A binder for this site on the phage portal protein from Sulfobacillus has to solve two chemical problems at once. The largely helical surface offers aromatic and aliphatic side chains that can be buried, but they lie among arginines, lysines and glutamates, which are costly to remove from water unless they find polar partners. The starting design, a minibinder of 93 residues, meets this mixed surface mainly with its second and third helices. All structures here are computed, and every verdict on binding is a prediction from the modeled interface rather than a measurement.

Target sequence: MEFKDHGLALRPVRIDDGSILYKILAYAHEVYRRCMRGELSYARKMIIGLAEYAVEGWHMEAGRLPEGSKAEGGRTVLDPWQLNMLDAWNPCGDAKAVLGTMTGMVPELSRLNIELSKITGCDPKTETWQRAWELVI

Starting binder sequence: MKPTKKQLKKDLEKIGKLAVKHVKENDREALVEIFDIMSGYIMGENFPFKPIFLEGIVKFYDELKENIDTIDFEEARKKMYNEVVKEFEKALQ

Structure prediction before any mutation:
């Protein structure tokens, strides 16, 4: 997956069963594993994937859902604070720096987990979320 | 390829032993080895068992941390194993 246009290929999110929290947690654990194995190219790809989930969450919060194939000329608009967060989530450097980037993402990913759970009516699994992150941050 | 029930059972037994090593000995390499095994179950588009493994592992870690000095390790591993296998079989139905 690639960040196109401003680093993100922005497509409407299919969050229909509350499974996004587990996708985020799986990516987080993969970042940790790849960093500990010295496989930084893959770890950085997973960080980009986490950022894409955050963008998907922001669109869902804003009510920007897919309208099928007729959404021509539409441009996804992120607020300045969201763009600033994407800029800050730069996974450059060694394994410690990549893990530090992921640690910096946790507050916003956690906020999104709560808000998206409200929107979808799903259980945010807050204790599972906290415990799973504690293994890798 | 989907894992066999035999392979799943073998992997869960190994994960259980590694989790105890991680918690009792503060051995982070054991945690990395757990994630090496888990990656085959939780990554990729064709393998939708993320909640089964992530929930199972988190619950097991909570039990270990709260009860490490008094826990019957074999009973705890069997409980985690049975819960994960049961959910895996349901997902294959």
């Amino acid at each position: 997956m690639e960040f196109k246009d401003h680093g993100l290929a922005l497509r409407p999110v299919r969050i229909d069963d509350g499974s996004i929290l587990y996708k985020i947690l799986a990516y987080a654990h993969e970042v940790y594993r790849r960093c500990m194995r010295g496989e930084l190219s893959y770890a950085r790809k997973m960080i980009i994937g986490l950022a894409e989930y955050a963008v998907e969450g922001w669109h869902m919060e804003a009510g920007r859902l897919p309208e099928g194939s007729k959404a021509e000329g539409g441009r996804t608009v992120l607020d300045p604070w969201q763009l600033n967060m994407l800029d800050a989530w730069n996974p450059c450097g060694d394994a410690k720096a990549v893990l530090g980037t992921m640690t910096g993402m946790v507050p916003e990913l956690s906020r999104l987990n709560i808000e998206l759970s409200k929107i979808t009516g799903c259980d945010p699994k807050t204790e599972t979320w906290q415990r799973a992150w504690e293994l890798v941050i | 390829m989907k894992p066999t029930k035999k392979q799943l059972k073998k992997d869960l037994e190994k994960i259980g032993k590694l989790a105890v090593k991680h918690v009792k000995e503060n051995d982070r390499e054991a945690l990395v080895e757990i994630f090496d095994i888990m990656s085959g179950y939780i990554m990729g588009e064709n393998f939708p068992f993320k909640p089964i493994f992530l929930e199972g592992i988190v619950k097991f870690y909570d039990e270990l941390k709260e009860n490490i000095d008094t826990i019957d390790f074999e009973e705890a591993r069997k409980k985690m194993y049975n819960e994960v296998v049961k959910e895996f079989e349901k997902a294959l139905q």

Each variant makes one substitution in the working design, meaning the best design so far, and is compared with it.

R28Q alters a residue on the binder's second helix, where Arg28 forms hydrogen bonds to the target's Tyr32 and to the backbone of its Leu135. Predicted binding is improved. Glutamine keeps the bond to Tyr32 and gives up the one to the backbone. The gain may come from removing a long, positively charged side chain from a surface already rich in arginine, although the contacts alone do not establish this. R28Q enters the working design.

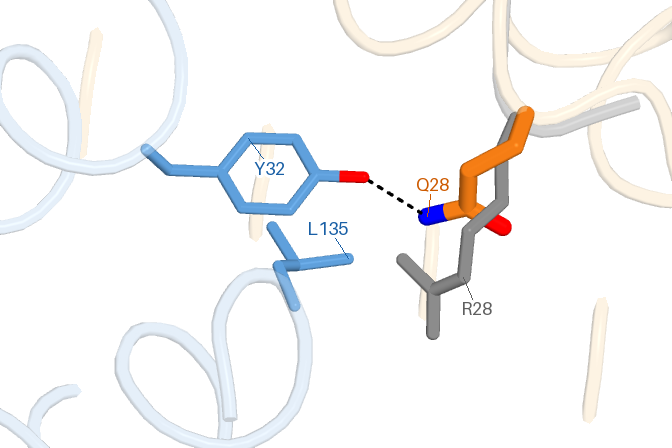
R28Q beside the target's Tyr32 and Leu135, with the old side chain in gray, the new one in orange and target residues in blue. These views use one predicted model apiece and draw its polar contacts as dashes; the description keeps to bonds found in a majority of the models.

On the third helix, Y61W replaces a binder tyrosine that rests against the target's Leu135. The variant is far inferior by the score and is discarded. Tryptophan still lies against Leu135, while the binder's Asp62 now comes close to the like-charged Glu127 of the target. The larger ring may be hard to accommodate, but these modest changes in contact do not account for so large a loss.

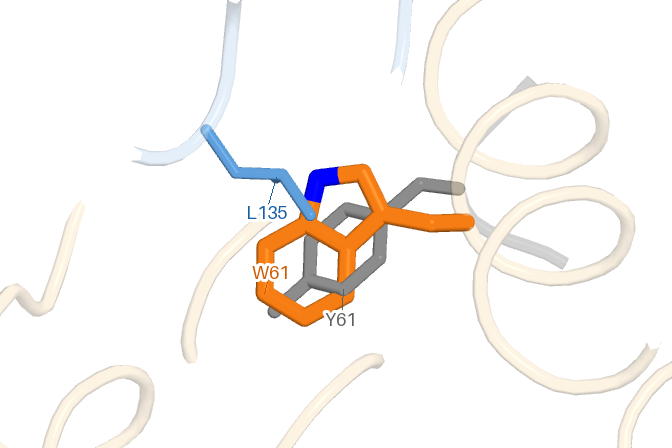
Y61W and the target's Leu135.

Q28F exchanges the binder's Gln28, hydrogen-bonded to the target's Tyr32, for an aromatic residue. Predicted binding is sharply reduced, so glutamine stays. Phenylalanine makes only glancing contact with Tyr32, and the binder shifts on the target. Its Lys50 leaves the target's Tyr22 and Lys23, while its Leu54 and Glu55 settle against the target's Leu25 and Lys125, respectively. A neighboring tyrosine evidently does not guarantee aromatic stacking, and this position seems better served by a side chain that can form a hydrogen bond.

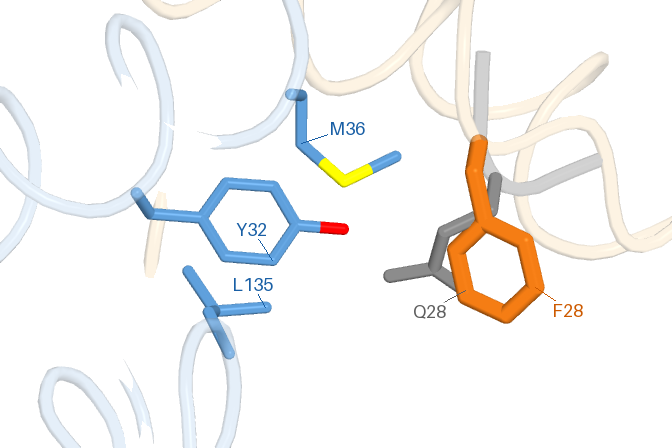
Q28F with the target's Tyr32, Met36 and Leu135.

Further along the second helix, S39Q lengthens a binder serine that forms hydrogen bonds with the target's Glu30 and Arg33. The result is a poorer predicted binder, and it is set aside. Glutamine bonds only to Arg33. The binder's Asp36 no longer lies against that arginine, though its Leu54 gains contact with the target's Leu25. The longer side chain probably fits awkwardly among these charged neighbors.

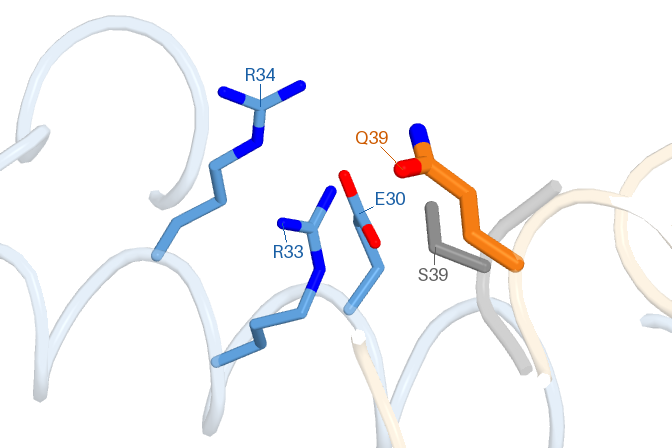
S39Q with the target's Glu30, Arg33 and Arg34.

E29D shortens the binder's Glu29, which forms a salt bridge with the target's Arg37 from the second helix. This variant is inferior by the score, and glutamate is retained. Aspartate has no persistent contact with the target. Since the charge is the same, the likely difficulty is reach: with one methylene fewer, the carboxylate falls short of the arginine.

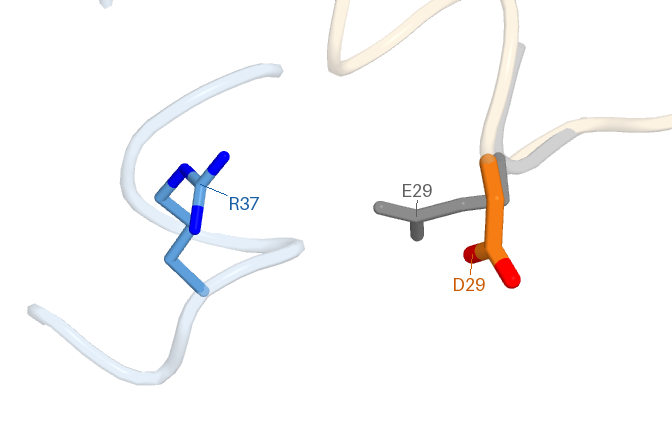
E29D and the target's Arg37.

D36G removes the side chain of the binder's Asp36, which lies against the target's Arg33 and forms salt bridges with both Arg33 and Arg37. Predicted binding is greatly reduced, and the substitution is dropped. Glycine only grazes Arg33. Elsewhere, the binder's Met43 loses the target's Glu30, and its Glu55 loses a hydrogen bond to the target's Thr128. The binder's Phe35, Leu54 and Glu55 gain some packing, but it does not compensate. Losing an acid that serves two arginines is the probable cause, and the flexibility of glycine may also weaken the helix.

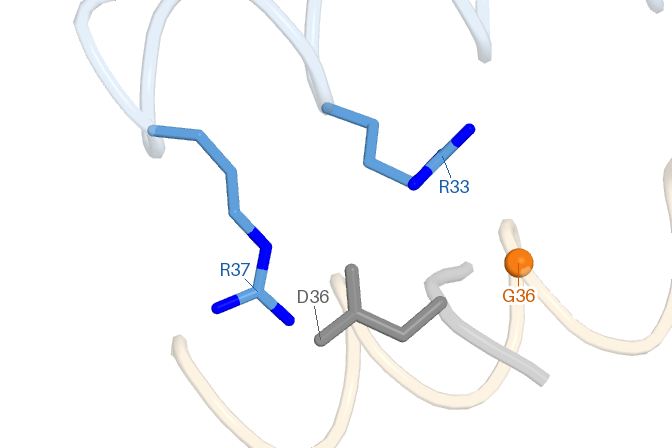
D36G with the target's Arg33 and Arg37.

S39T adds a methyl group to the binder's Ser39, the hydrogen-bond partner of the target's Glu30 and Arg33. Predicted binding is essentially unchanged, and the working design keeps serine. Threonine preserves the bond to Glu30 and rests against Arg33, which loses its packing with the binder's Asp36. That packing also disappears with S39Q, so its loss is unlikely to explain the glutamine result. A compact side chain appears to fit where a longer one does not.

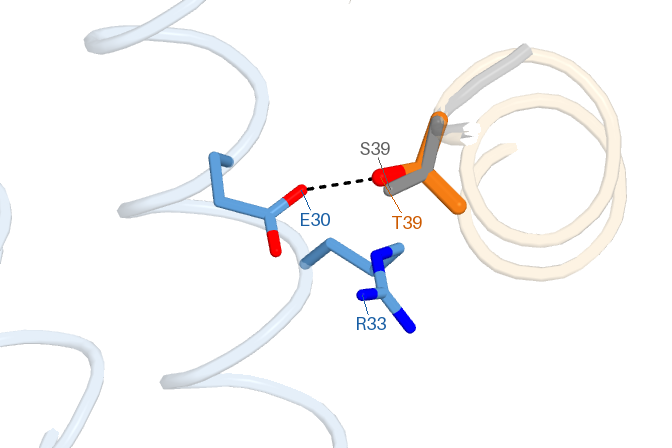
S39T with the target's Glu30 and Arg33.

In the third helix, E55S shortens the binder's Glu55, which both lies against and forms hydrogen bonds with the target's Tyr22 and Thr128. The variant is a much poorer predicted binder and is not kept. Serine scarcely reaches either residue, and the binder's Lys50 loses contact with the target's Lys23. Glutamate links two target segments that are distant in sequence, and serine is presumably too short to do so. The substitution also removes a negative charge near the target's Lys125.

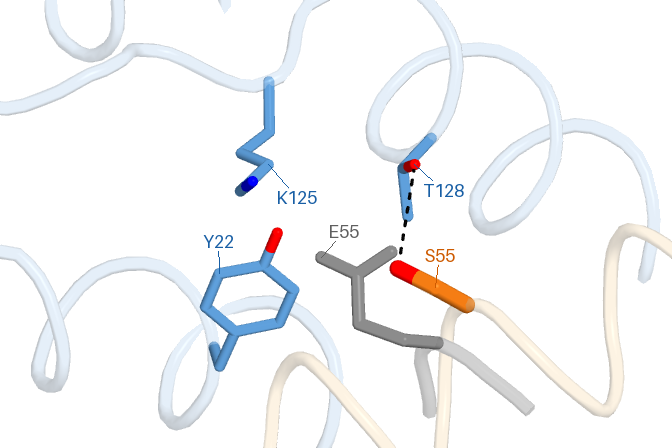
E55S with the target's Tyr22, Lys125 and Thr128.

D36E extends the binder's Asp36, the acid paired with the target's Arg33 and Arg37, by one methylene. The two designs are about level by the score, so aspartate remains. Glutamate still lies against Arg33 but forms a salt bridge only with Arg37. Taken with the glycine result, this suggests that an acidic side chain seated against these arginines matters more than the exact pattern of salt bridges.

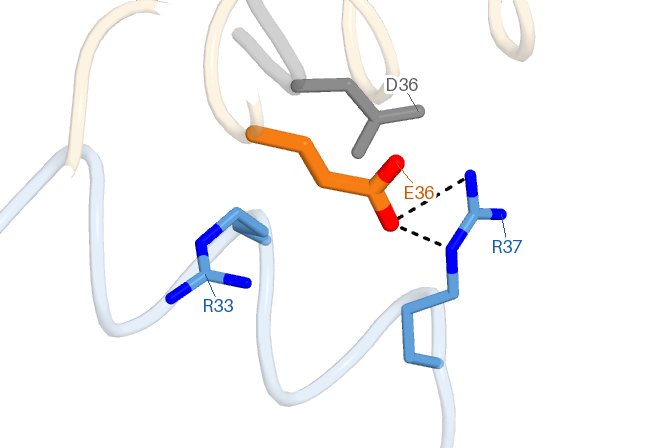
D36E with the target's Arg33 and Arg37.

E29H puts an imidazole in place of the binder's Glu29, the salt-bridge partner of the target's Arg37. Predicted binding is reduced, and the working design stands. Histidine finds no lasting partner on the target, and the binder's Asp36 loses its packing against the target's Arg33. Aspartate has the charge without the length, and histidine lacks the negative charge, so the position appears to need both.

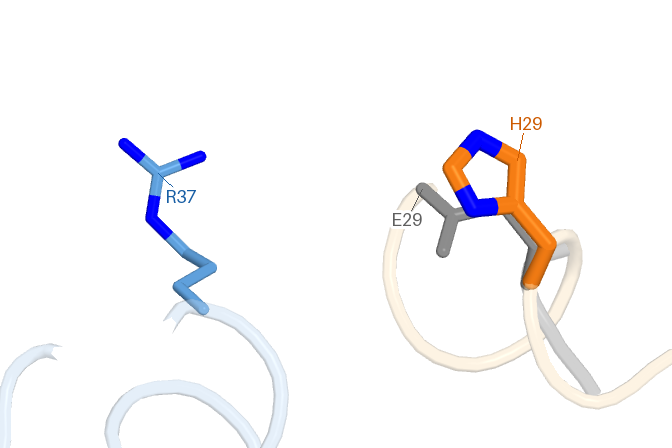
E29H and the target's Arg37.

S39A removes the hydroxyl through which the binder's Ser39 bonds to the target's Glu30 and Arg33. The variant is a comparable predicted binder and is not carried forward. Alanine has only marginal contact with either residue, which implies that the serine's hydrogen bonds contribute little overall, perhaps because water can satisfy the same groups. With serine, threonine and alanine alike and glutamine inferior, small size is the simplest description of what this position prefers.

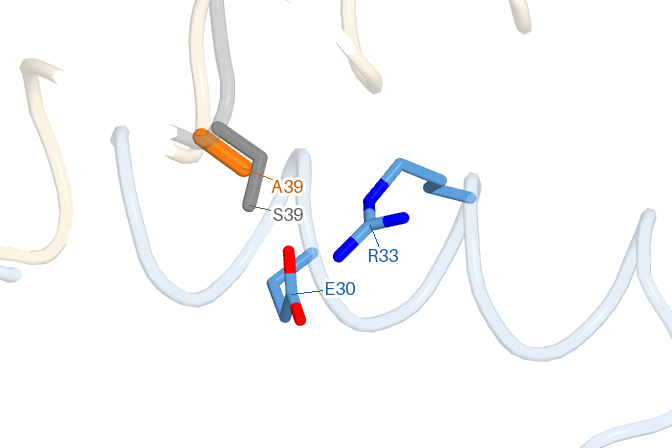
S39A with the target's Glu30 and Arg33.

E55Q converts the binder's Glu55, bonded to and packed against the target's Tyr22 and Thr128, into its neutral amide. It proves far inferior by the score, and glutamate stays. Glutamine keeps the hydrogen bond to Tyr22 and lies against the target's Lys125, but loses Thr128. The binder's Lys50 also parts from the target's Tyr22 and Lys23, and its Asp62 approaches the target's Glu127. Because glutamine is nearly the size of glutamate, length alone is insufficient here. The carboxylate itself is probably needed, to accept hydrogen bonds from both hydroxyls and to complement Lys125.

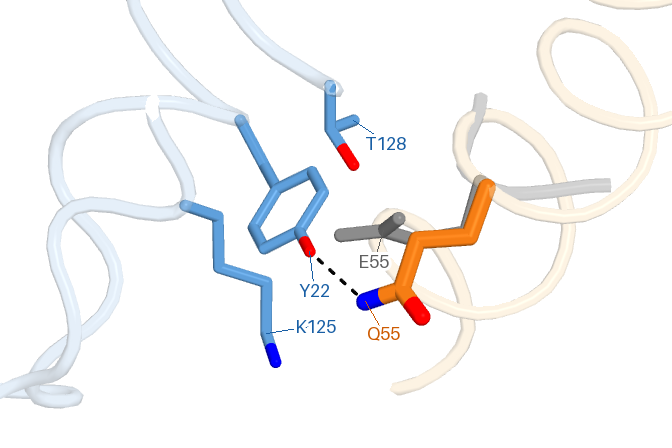
E55Q with the target's Tyr22, Lys125 and Thr128.

E33R reverses the charge of the binder's Glu33, a second-helix residue that only brushes the target's Arg37. This yields a poorer predicted binder, which is rejected. The new arginine has equally little contact with Arg37, so the direct contacts offer no explanation. Repulsion from the target's nearby arginines is plausible, since electrostatic effects do not require side chains to touch.

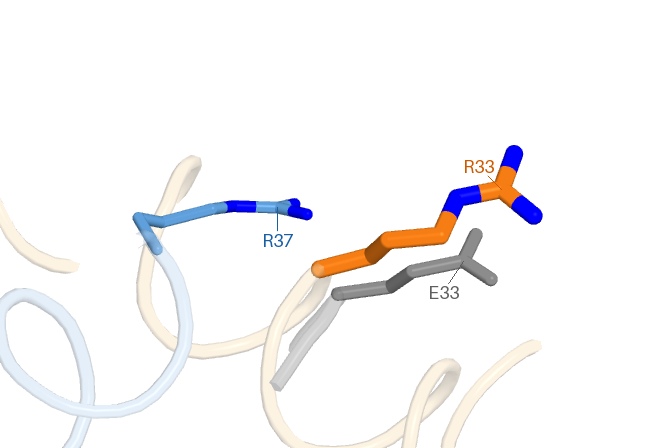
E33R and the target's Arg37.

Near the start of the third helix, P51M replaces the binder's Pro51, which sits against the target's Tyr22. The variant is superior by the score. Methionine contacts the target's Ser19 as well as Tyr22, and the surrounding interface rearranges. The binder's Phe47 now lies against the target's Tyr22, Lys23 and Ala26, while its Met43 withdraws from the target's Ala26, Tyr27 and Glu30. The benefit may come from the longer nonpolar side chain, from a backbone freed of proline's constraint that lets Phe47 engage, or from both. P51M joins R28Q in the working design.

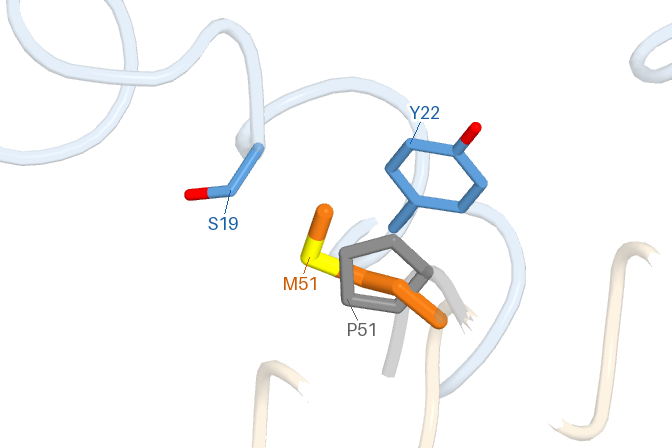
P51M with the target's Ser19 and Tyr22.

V58L enlarges the binder's Val58, which rests on the target's Arg131 and Ala132 from the third helix. Predicted binding is reduced, and valine is kept. Leucine retains both contacts and adds the target's Leu135, but the binder's Leu54 loses the target's Leu25. The extra bulk may prop the helix away from the surface, so that a contact gained in one place costs another a turn away.

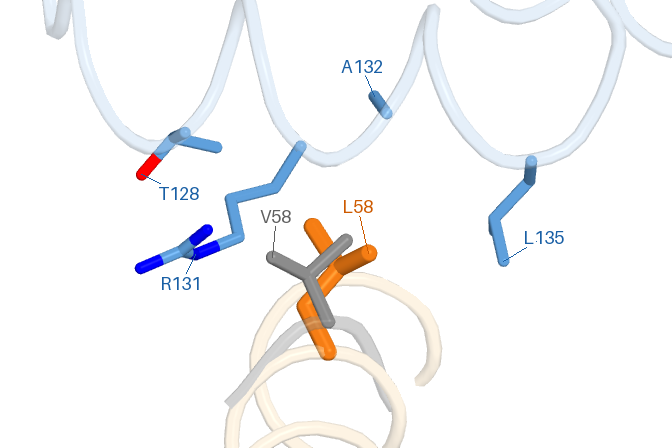
V58L with the target's Thr128, Arg131, Ala132 and Leu135.

E33Q neutralizes the binder's Glu33, on the fringe of the target's Arg37. Predicted binding is effectively unchanged, and the substitution is not adopted. Glutamine is just as peripheral as glutamate. The negative charge therefore seems dispensable, and the penalty of E33R more likely reflects the added positive charge than the lost acid.

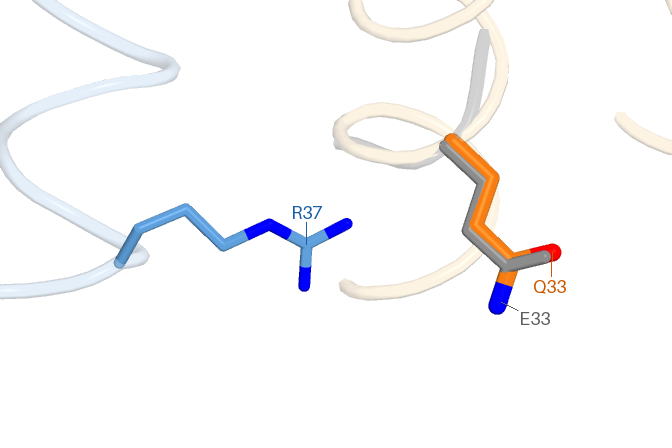
E33Q and the target's Arg37.

The best design overall is R28Q/P51M. It is far superior to the starting design by the score, and its interface is predicted with confidence.

Final binder sequence: MKPTKKQLKKDLEKIGKLAVKHVKENDQEALVEIFDIMSGYIMGENFPFKMIFLEGIVKFYDELKENIDTIDFEEARKKMYNEVVKEFEKALQ

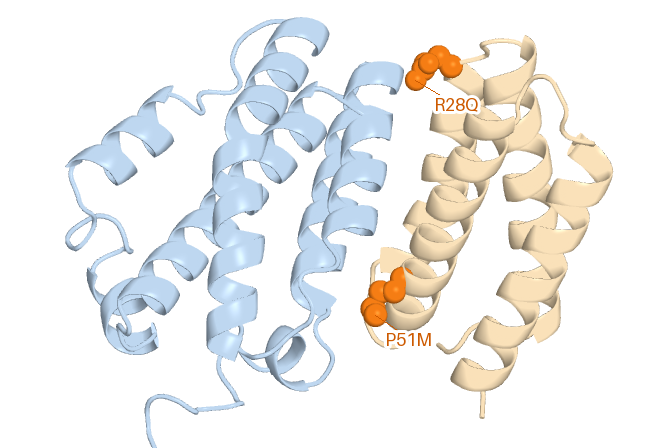
The final complex, with the target in pale blue, the binder in pale orange and the side chains that differ from the start as orange spheres.

For this target, the predictions favor closely fitted nonpolar packing supported by well-placed acids. On the binder's second helix, Leu31, Val32 and Phe35, none of which is varied here, cover the target surface around Tyr32, Met36 and Leu135. On the third, Phe47, Met51 and Leu54 gather around the target's Tyr22, with methionine preferred to proline at position 51. The binder's Val58 and Tyr61 continue the packing across the target's Arg131, Ala132 and Leu135, and its Asp62 pairs with Arg131 despite lying near the target's Glu127.

Among the binder's polar positions, the predictions favor glutamate at 55 for the target's Tyr22, Thr128 and Lys125, glutamate at 29 to reach Arg37, and either acid at 36 beside Arg33 and Arg37. Position 28 does best with a neutral amide that bonds to the target's Tyr32, position 39 with a small residue, and position 33 with an acidic or neutral one. They disfavor arginine at binder positions 28 and 33, phenylalanine at 28, the larger side chains tried at 39, 58 and 61, shortening the glutamates at 29 and 55, and removing the charge at 29, 36 or 55.